The target was an ASCH domain-containing protein from Vibrio.

Target sequence: MAQFDYKKITKKTKKLIRAAGAQFTVERNGRKRRGYMVMDGVEKGWRDDHLTETETATCICDIEVLQGDVLSFTKLRVEYRVVDSSPEQPNGEPIYWNVSISR

Starting minibinder sequence: SLKGLSKKEKEEALEMMRLYKEGIAEIMKMTKEGKTEKEIVKAVRKIFAGASDPNAFNKFMPYFVGLYRNHPELFQ

Predicted complex (target, then binder):
């Protein structure tokens, strides 16, 4: 695989996440950023009227988020807190982030 | 590693395996055709729309992205 293929992989990956994911905003130190997240395994458990907070191990997003960030999903009218965030950086440059969220 | 799963759970796992194969094939086909990522995602959502698991698409996309990252040679 040529070195340029990794740049193409990065670009396509971010575009797929943006196309597939839900848009969120995050604000830190007065600065607001916009990103997209594919939220796998956000589960709503019904035990009578109970909605269960869930963590996902396979959430991915196209921008850096940090533990403790509050992600606002305006279209979904929900907020989630970032529990953990790990960059995917096979060549030292992050392509996307694996994120665990909860609410 | 399906041991201990109910018959229903086994059928759901086999369904997901089939849908994953279909989703991968569709992404590869449409990429070769020069389709945009928005067009690709729309088509893949349709593949998973009938799935028993309502989160099937959202489980598939991180799986595919990981596969693409780890084995980009399969997508030449």
């Amino acid at each position: 695989m040529a070195q340029f293929d990794y740049k193409k992989i990065t670009k396509k990956t971010k575009k797929l996440i943006r196309a597939a994911g839900a848009q969120f905003t995050v604000e830190r130190n007065g600065r607001k950023r916009r990103g997209y997240m594919v939220m796998d395994g956000v589960e709503k458990g019904w035990r009578d009227d109970h909605l269960t907070e869930t963590e996902t191990a396979t959430c991915i997003c196209d921008i850096e988020v940090l533990q403790g960030d509050v992600l606002s999903f305006t279209k979904l009218r929900v907020e989630y807190r970032v529990v953990d965030s790990s960059p995917e950086q096979p060549n030292g440059e992050p392509i996307y982030w694996n994120v665990s969220i909860s609410r | 590693s399906l041991k201990g799963l109910s018959k229903k759970e086994k059928e759901e796992a086999l369904e997901m395996m089939r849908l994953y194969k279909e989703g991968i094939a569709e992404i590869m086909k449409m990429t070769k055709e020069g389709k945009t990522e928005k067009e690709i995602v729309k088509a893949v959502r349709k593949i998973f729309a009938g799935a028993s698991d309502p989160n099937a698409f959202n489980k598939f996309m991180p799986y595919f992205v990981g596969l693409y990252r780890n084995h980009p040679e399969l997508f030449q």

All structures and binding effects described here were computed, and experiments might show something different.

The first trial made the substitution V41->L in the binder's second helix, where valine rested against A19 and A20 of a target helix. With leucine in place, predicted binding was greatly reduced, and the starting design remained the baseline. The variant could not be placed reliably on the target. The close fit against two alanines may have left no room for a longer side chain.

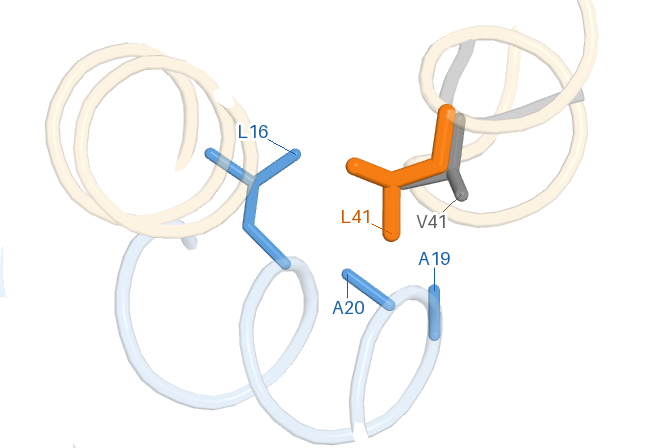
V41->L overlaid on the earlier pose, with the old side chain in gray, the new one in orange and target L16, A19 and A20 in blue. These views use one predicted model apiece and draw its polar contacts as dashes; the text follows the consensus of the predictions, so the two can differ.

The substitution I40->V shortened the neighboring binder residue, which only grazed target K12. Relative to the baseline, it made the design a much poorer predicted binder and was set aside. The binder adopted a different pose, with its V40 against target F4. Isoleucine may have supported the binder's own helix packing, although the contacts did not establish this.

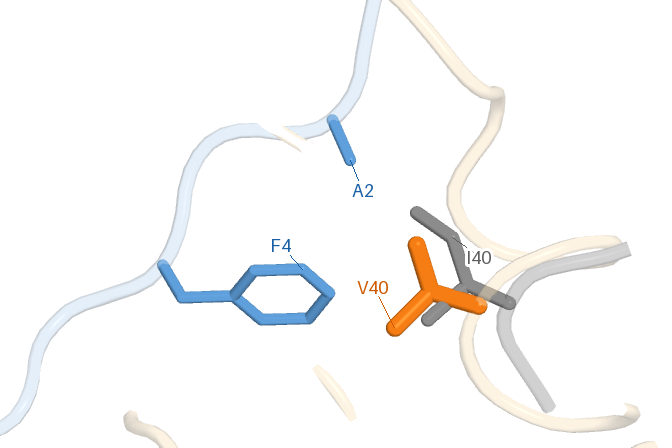
I40->V, with the old binder laid onto the new pose, beside target A2 and F4.

The third trial, V41->Y, put an aromatic ring where valine met target A19 and A20. In this variant, the modelled association was far weaker than in the baseline, so valine stayed. No reliable pose emerged. As with leucine, the likely difficulty was excess bulk at a closely packed site.

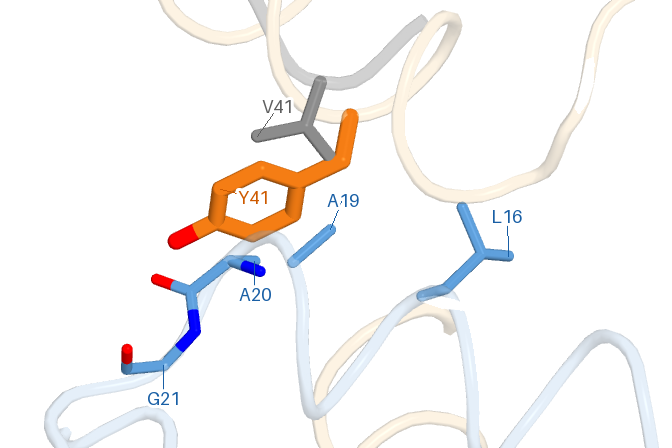
V41->Y overlaid on the earlier pose, with target L16, A19, A20 and G21.

In the binder's third helix, G66->R replaced a glycine that scarcely reached target Y96. Computationally, the variant bound more favorably than the baseline and took its place. The arginine formed a hydrogen bond to N98 on a target strand. Its reach probably explained the gain, though replacing a flexible glycine may also have steadied the helix.

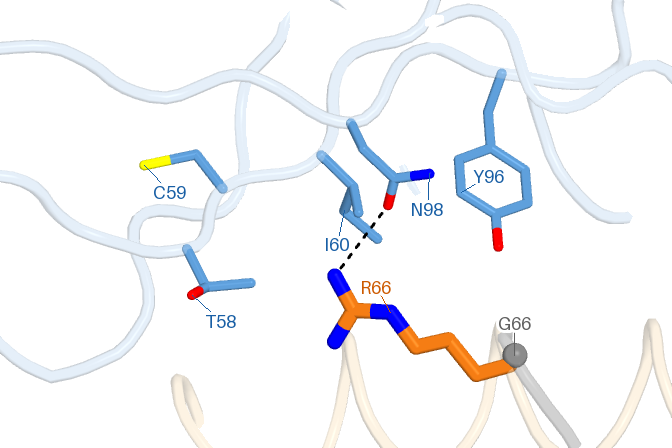
G66->R with target T58, C59, I60, Y96 and N98.

One turn earlier, P62->I exchanged a proline that lay against target V38 and I60. Here the substitution raised predicted binding, and it joined R66 in the baseline. Isoleucine kept both contacts and added one with target D40. Its branched hydrocarbon plausibly covered the nonpolar strand surface better, and it restored the backbone amide hydrogen that proline lacks.

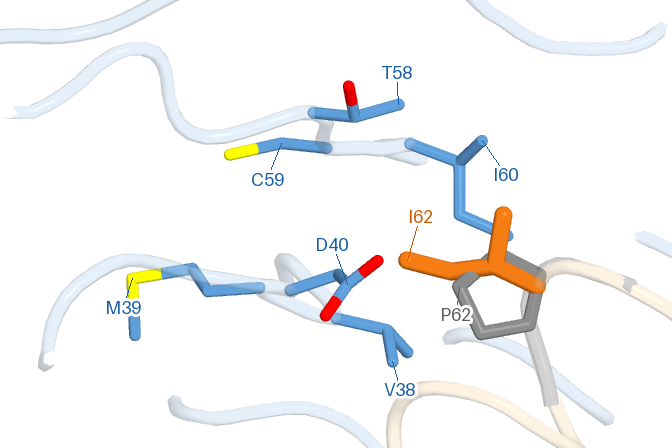
P62->I with target V38, M39, D40, T58, C59 and I60.

Also in the third helix, F57->H altered a ring that leaned on target A20. With histidine there, binding was predicted to be maintained, and the baseline kept phenylalanine. The smaller, more polar ring made only marginal contact with that alanine, suggesting that close packing from this position contributed little.

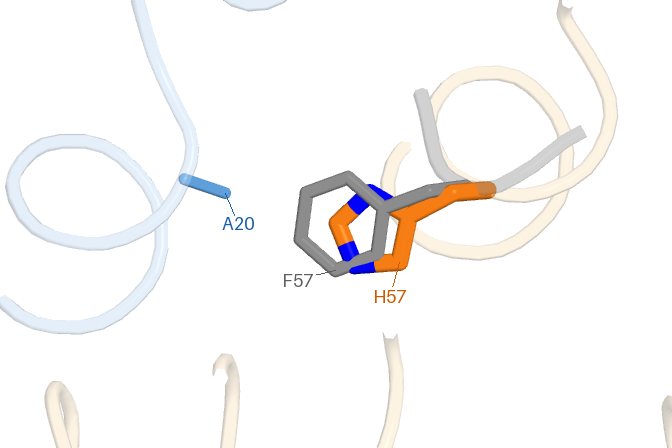
F57->H beside target A20.

The substitution T31->D, in the binder's first helix, replaced a threonine that both hydrogen-bonded to and lay against target K12. It gave an equivalent predicted binder and was not adopted. Aspartate formed a salt bridge with the lysine, while binder E37 lost its packing against that same residue. The gain and the loss may have cancelled.

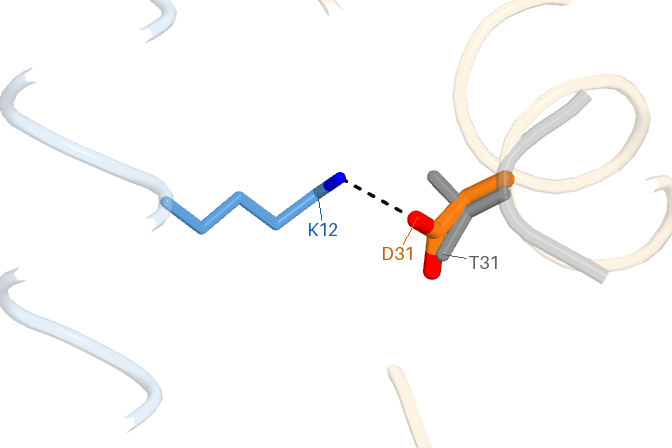
T31->D beside target K12.

The eighth trial, I62->Y, changed the isoleucine that contacted target V38, D40 and I60. In this variant, the computed interaction was weaker than in the baseline, so isoleucine was retained. Tyrosine touched target D40, T58, C59 and I60 but not V38. Binder N58 also lost its contact with target V38 and its hydrogen bond to the M39 backbone, and binder V65 parted from target T13. The large ring apparently fitted only at its neighbors' expense.

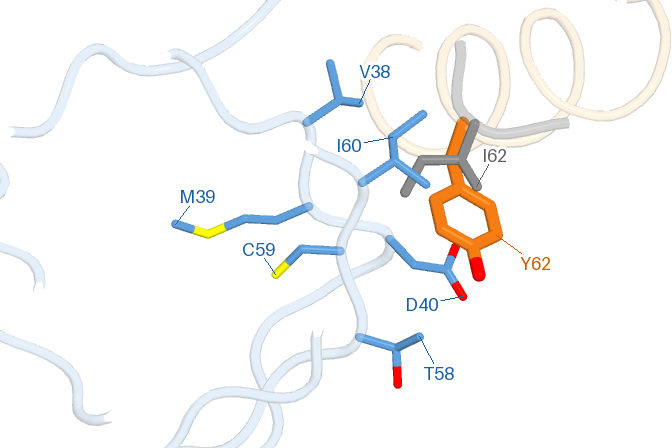
I62->Y with target V38, M39, D40, T58, C59 and I60.

In the loop after the binder's third helix, P72->Y replaced a proline nestled against target F4 and I9. Computationally, this variant bound comparably to the baseline, which was left unchanged. Tyrosine kept the contact with target I9 and traded F4 for D5, seemingly an even exchange at a site with room to spare.

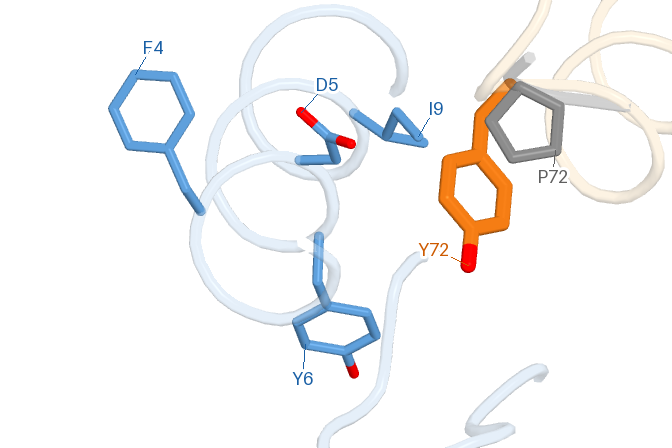
P72->Y with target F4, D5, Y6 and I9.

The substitution N58->D placed a charge in the third helix, where asparagine touched target V38 and hydrogen-bonded to the backbone of target M39. Here predicted binding fell sharply, and the change was discarded. No dependable pose was obtained. Aspartate is similar in size but lacks the amide donor, so it probably could not preserve the backbone bond, and nearby target D40 may have repelled it.

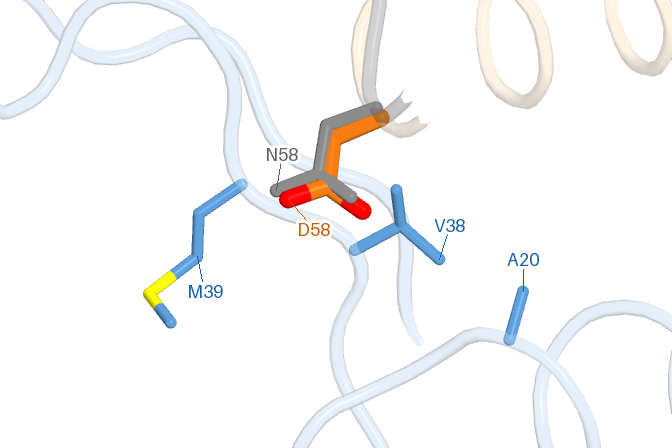
N58->D overlaid on the earlier pose, with target A20, V38 and M39.

The next trial, N58->W, replaced the same asparagine beside target V38 and M39 with a large aromatic residue. With tryptophan present, expected binding was greatly reduced, and asparagine again stayed. This variant also lacked a trustworthy placement. Together, the two results suggested that the site required both compact size and suitable hydrogen-bonding geometry.

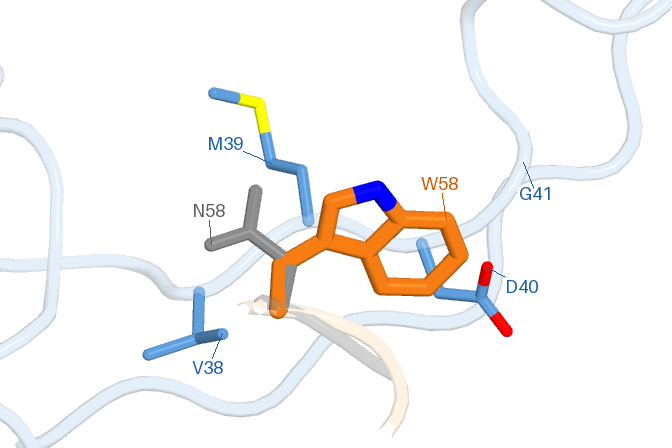
N58->W overlaid on the earlier pose, with target V38, M39, D40 and G41.

Near the end of the third helix, R69->V removed an arginine that lay along target E88, P90 and Y96 and formed a salt bridge with the glutamate. Relative to the baseline, this produced a better predicted binder and was carried forward. Valine retained target P90 and Y96 and added T13 and I95. Binder N70 now touched and hydrogen-bonded to target E88, while binder V65 lost contact with target T13. A compact nonpolar residue probably suited this largely hydrophobic patch, with its neighbor taking over the polar role.

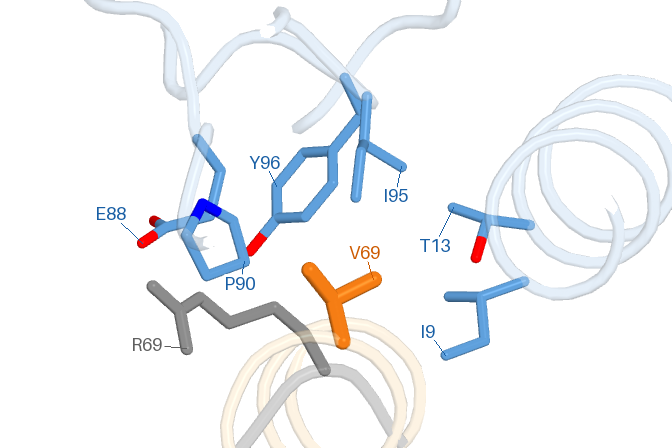
R69->V with target I9, T13, E88, P90, I95 and Y96.

In the second helix, K38->E reversed the charge of a binder residue that only brushed target A19. The variant's modelled association was about as strong as that of the baseline, which kept lysine. Glutamate was just as peripheral, so charge at this position appeared to matter little.

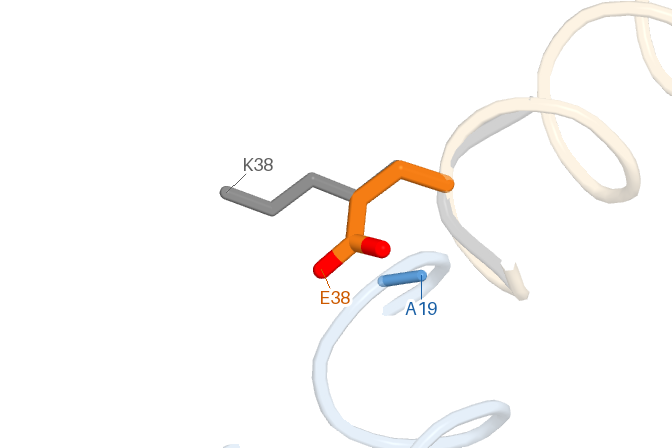
K38->E beside target A19.

The substitution T31->S removed a methyl group from the threonine that rested on and hydrogen-bonded to target K12. Computationally, the serine variant bound much like the baseline and was not taken further. The hydrogen bond survived without the packing, which implied that the methyl group was dispensable.

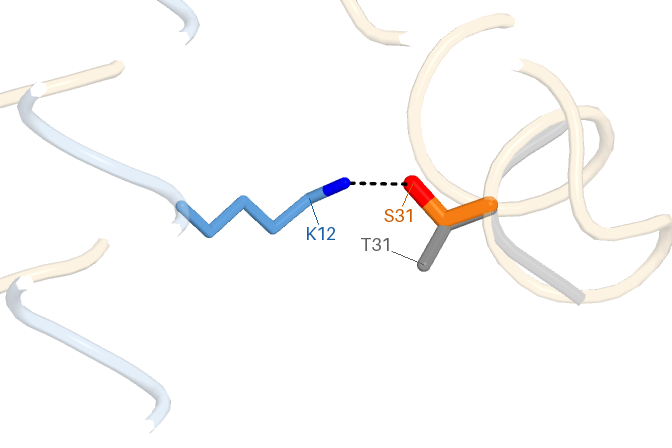
T31->S beside target K12.

In the middle of the third helix, V65->F enlarged a residue in contact with target I60 and Y96. Here predicted binding held steady, and valine was kept. Phenylalanine reached target T13, L16 and I17 and retained I60, but left Y96, while binder M61 and F64 both lost contact with target L16. The ring seemed to redistribute hydrophobic packing without improving it.

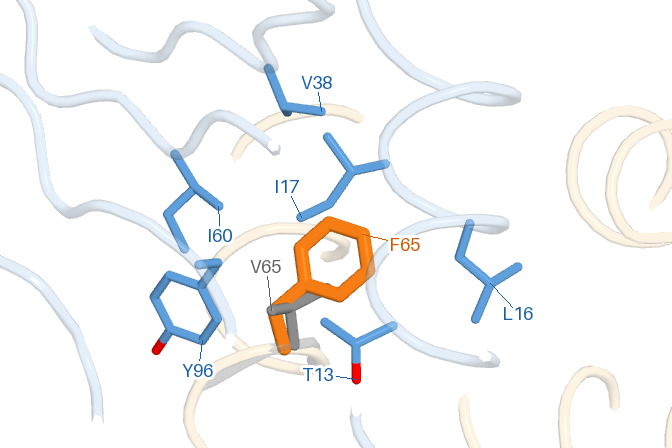
V65->F with target T13, L16, I17, V38, I60 and Y96.

The loop substitution E73->I replaced a binder glutamate lying against target F4. With isoleucine introduced, binding was expected to stay about the same, and the baseline stood. The new residue touched the same phenylalanine. This contact may have been too exposed or mobile to reward a hydrophobic side chain.

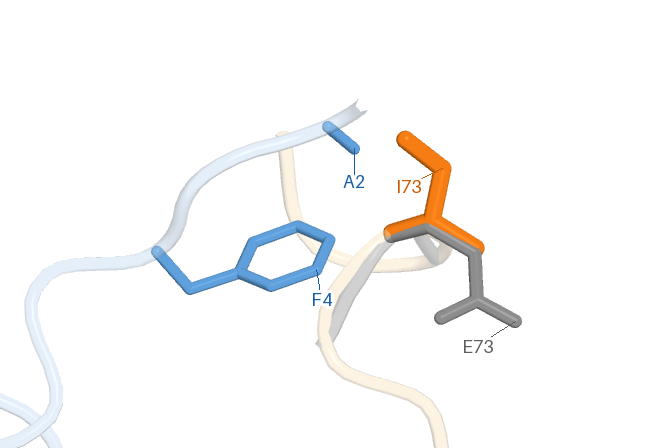
E73->I with target A2 and F4.

The substitution Y68->R changed a third-helix tyrosine that sat against target I9 and K12. Relative to the baseline, it yielded an equivalent predicted binder and was not adopted. Arginine only skimmed target K12, T13 and L16, and binder T31 and P72 lost their packing against target K12 and I9, respectively. The contacts did not explain why these losses were tolerated.

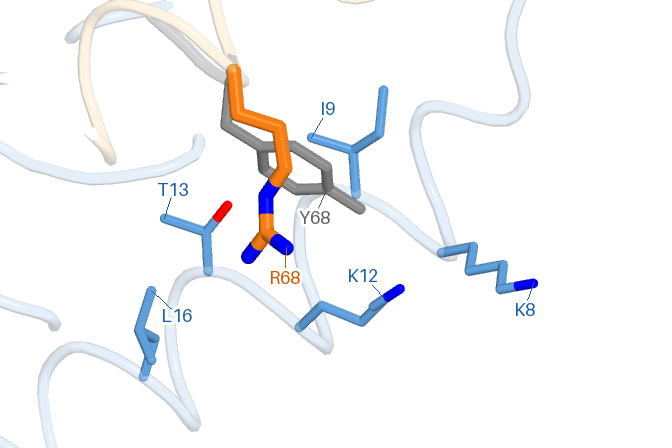
Y68->R with target K8, I9, K12, T13 and L16.

The best design overall combined G66->R, P62->I and R69->V. It had a confidently modelled interface and was predicted to bind far better than the starting design.

Final sequence: SLKGLSKKEKEEALEMMRLYKEGIAEIMKMTKEGKTEKEIVKAVRKIFAGASDPNAFNKFMIYFVRLYVNHPELFQ

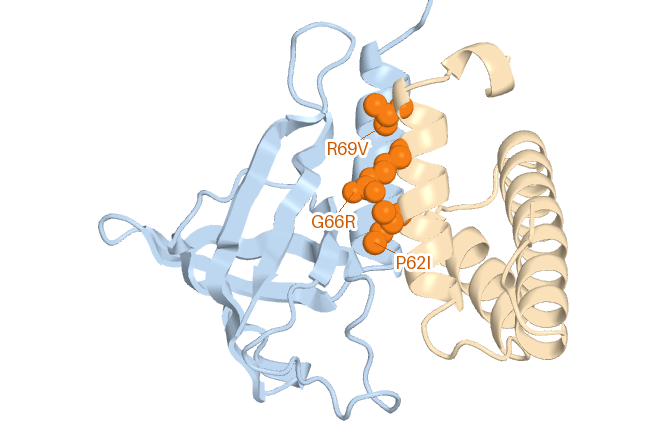
The whole final complex, with the target in pale blue, the binder in pale orange and the side chains from P62->I, G66->R and R69->V as orange spheres.

Taken together, the predictions favored a binder whose third helix laid moderately sized, branched nonpolar residues on the target: isoleucine at 62 against target V38 and I60, and valine at 69 against target T13, P90, I95 and Y96. They also favored well-placed polar groups alongside these, with asparagine at binder position 58 bonding to the target M39 backbone and arginine at 66 reaching target N98. In the binder's second helix, they preferred a small valine at 41 opposite target A19 and A20, with isoleucine preserved at 40.

The predictions argued against larger residues at binder position 41, shortening at 40, an acid or a bulky ring at 58, and proline or tyrosine at 62. Binder positions 31, 38, 57, 65, 68, 72 and 73 tolerated the substitutions tried but gained nothing from them. Extra bulk or a salt bridge was not enough in itself to improve modelled binding, which appeared to depend more on each side chain fitting its site while leaving the important contacts of its neighbors intact.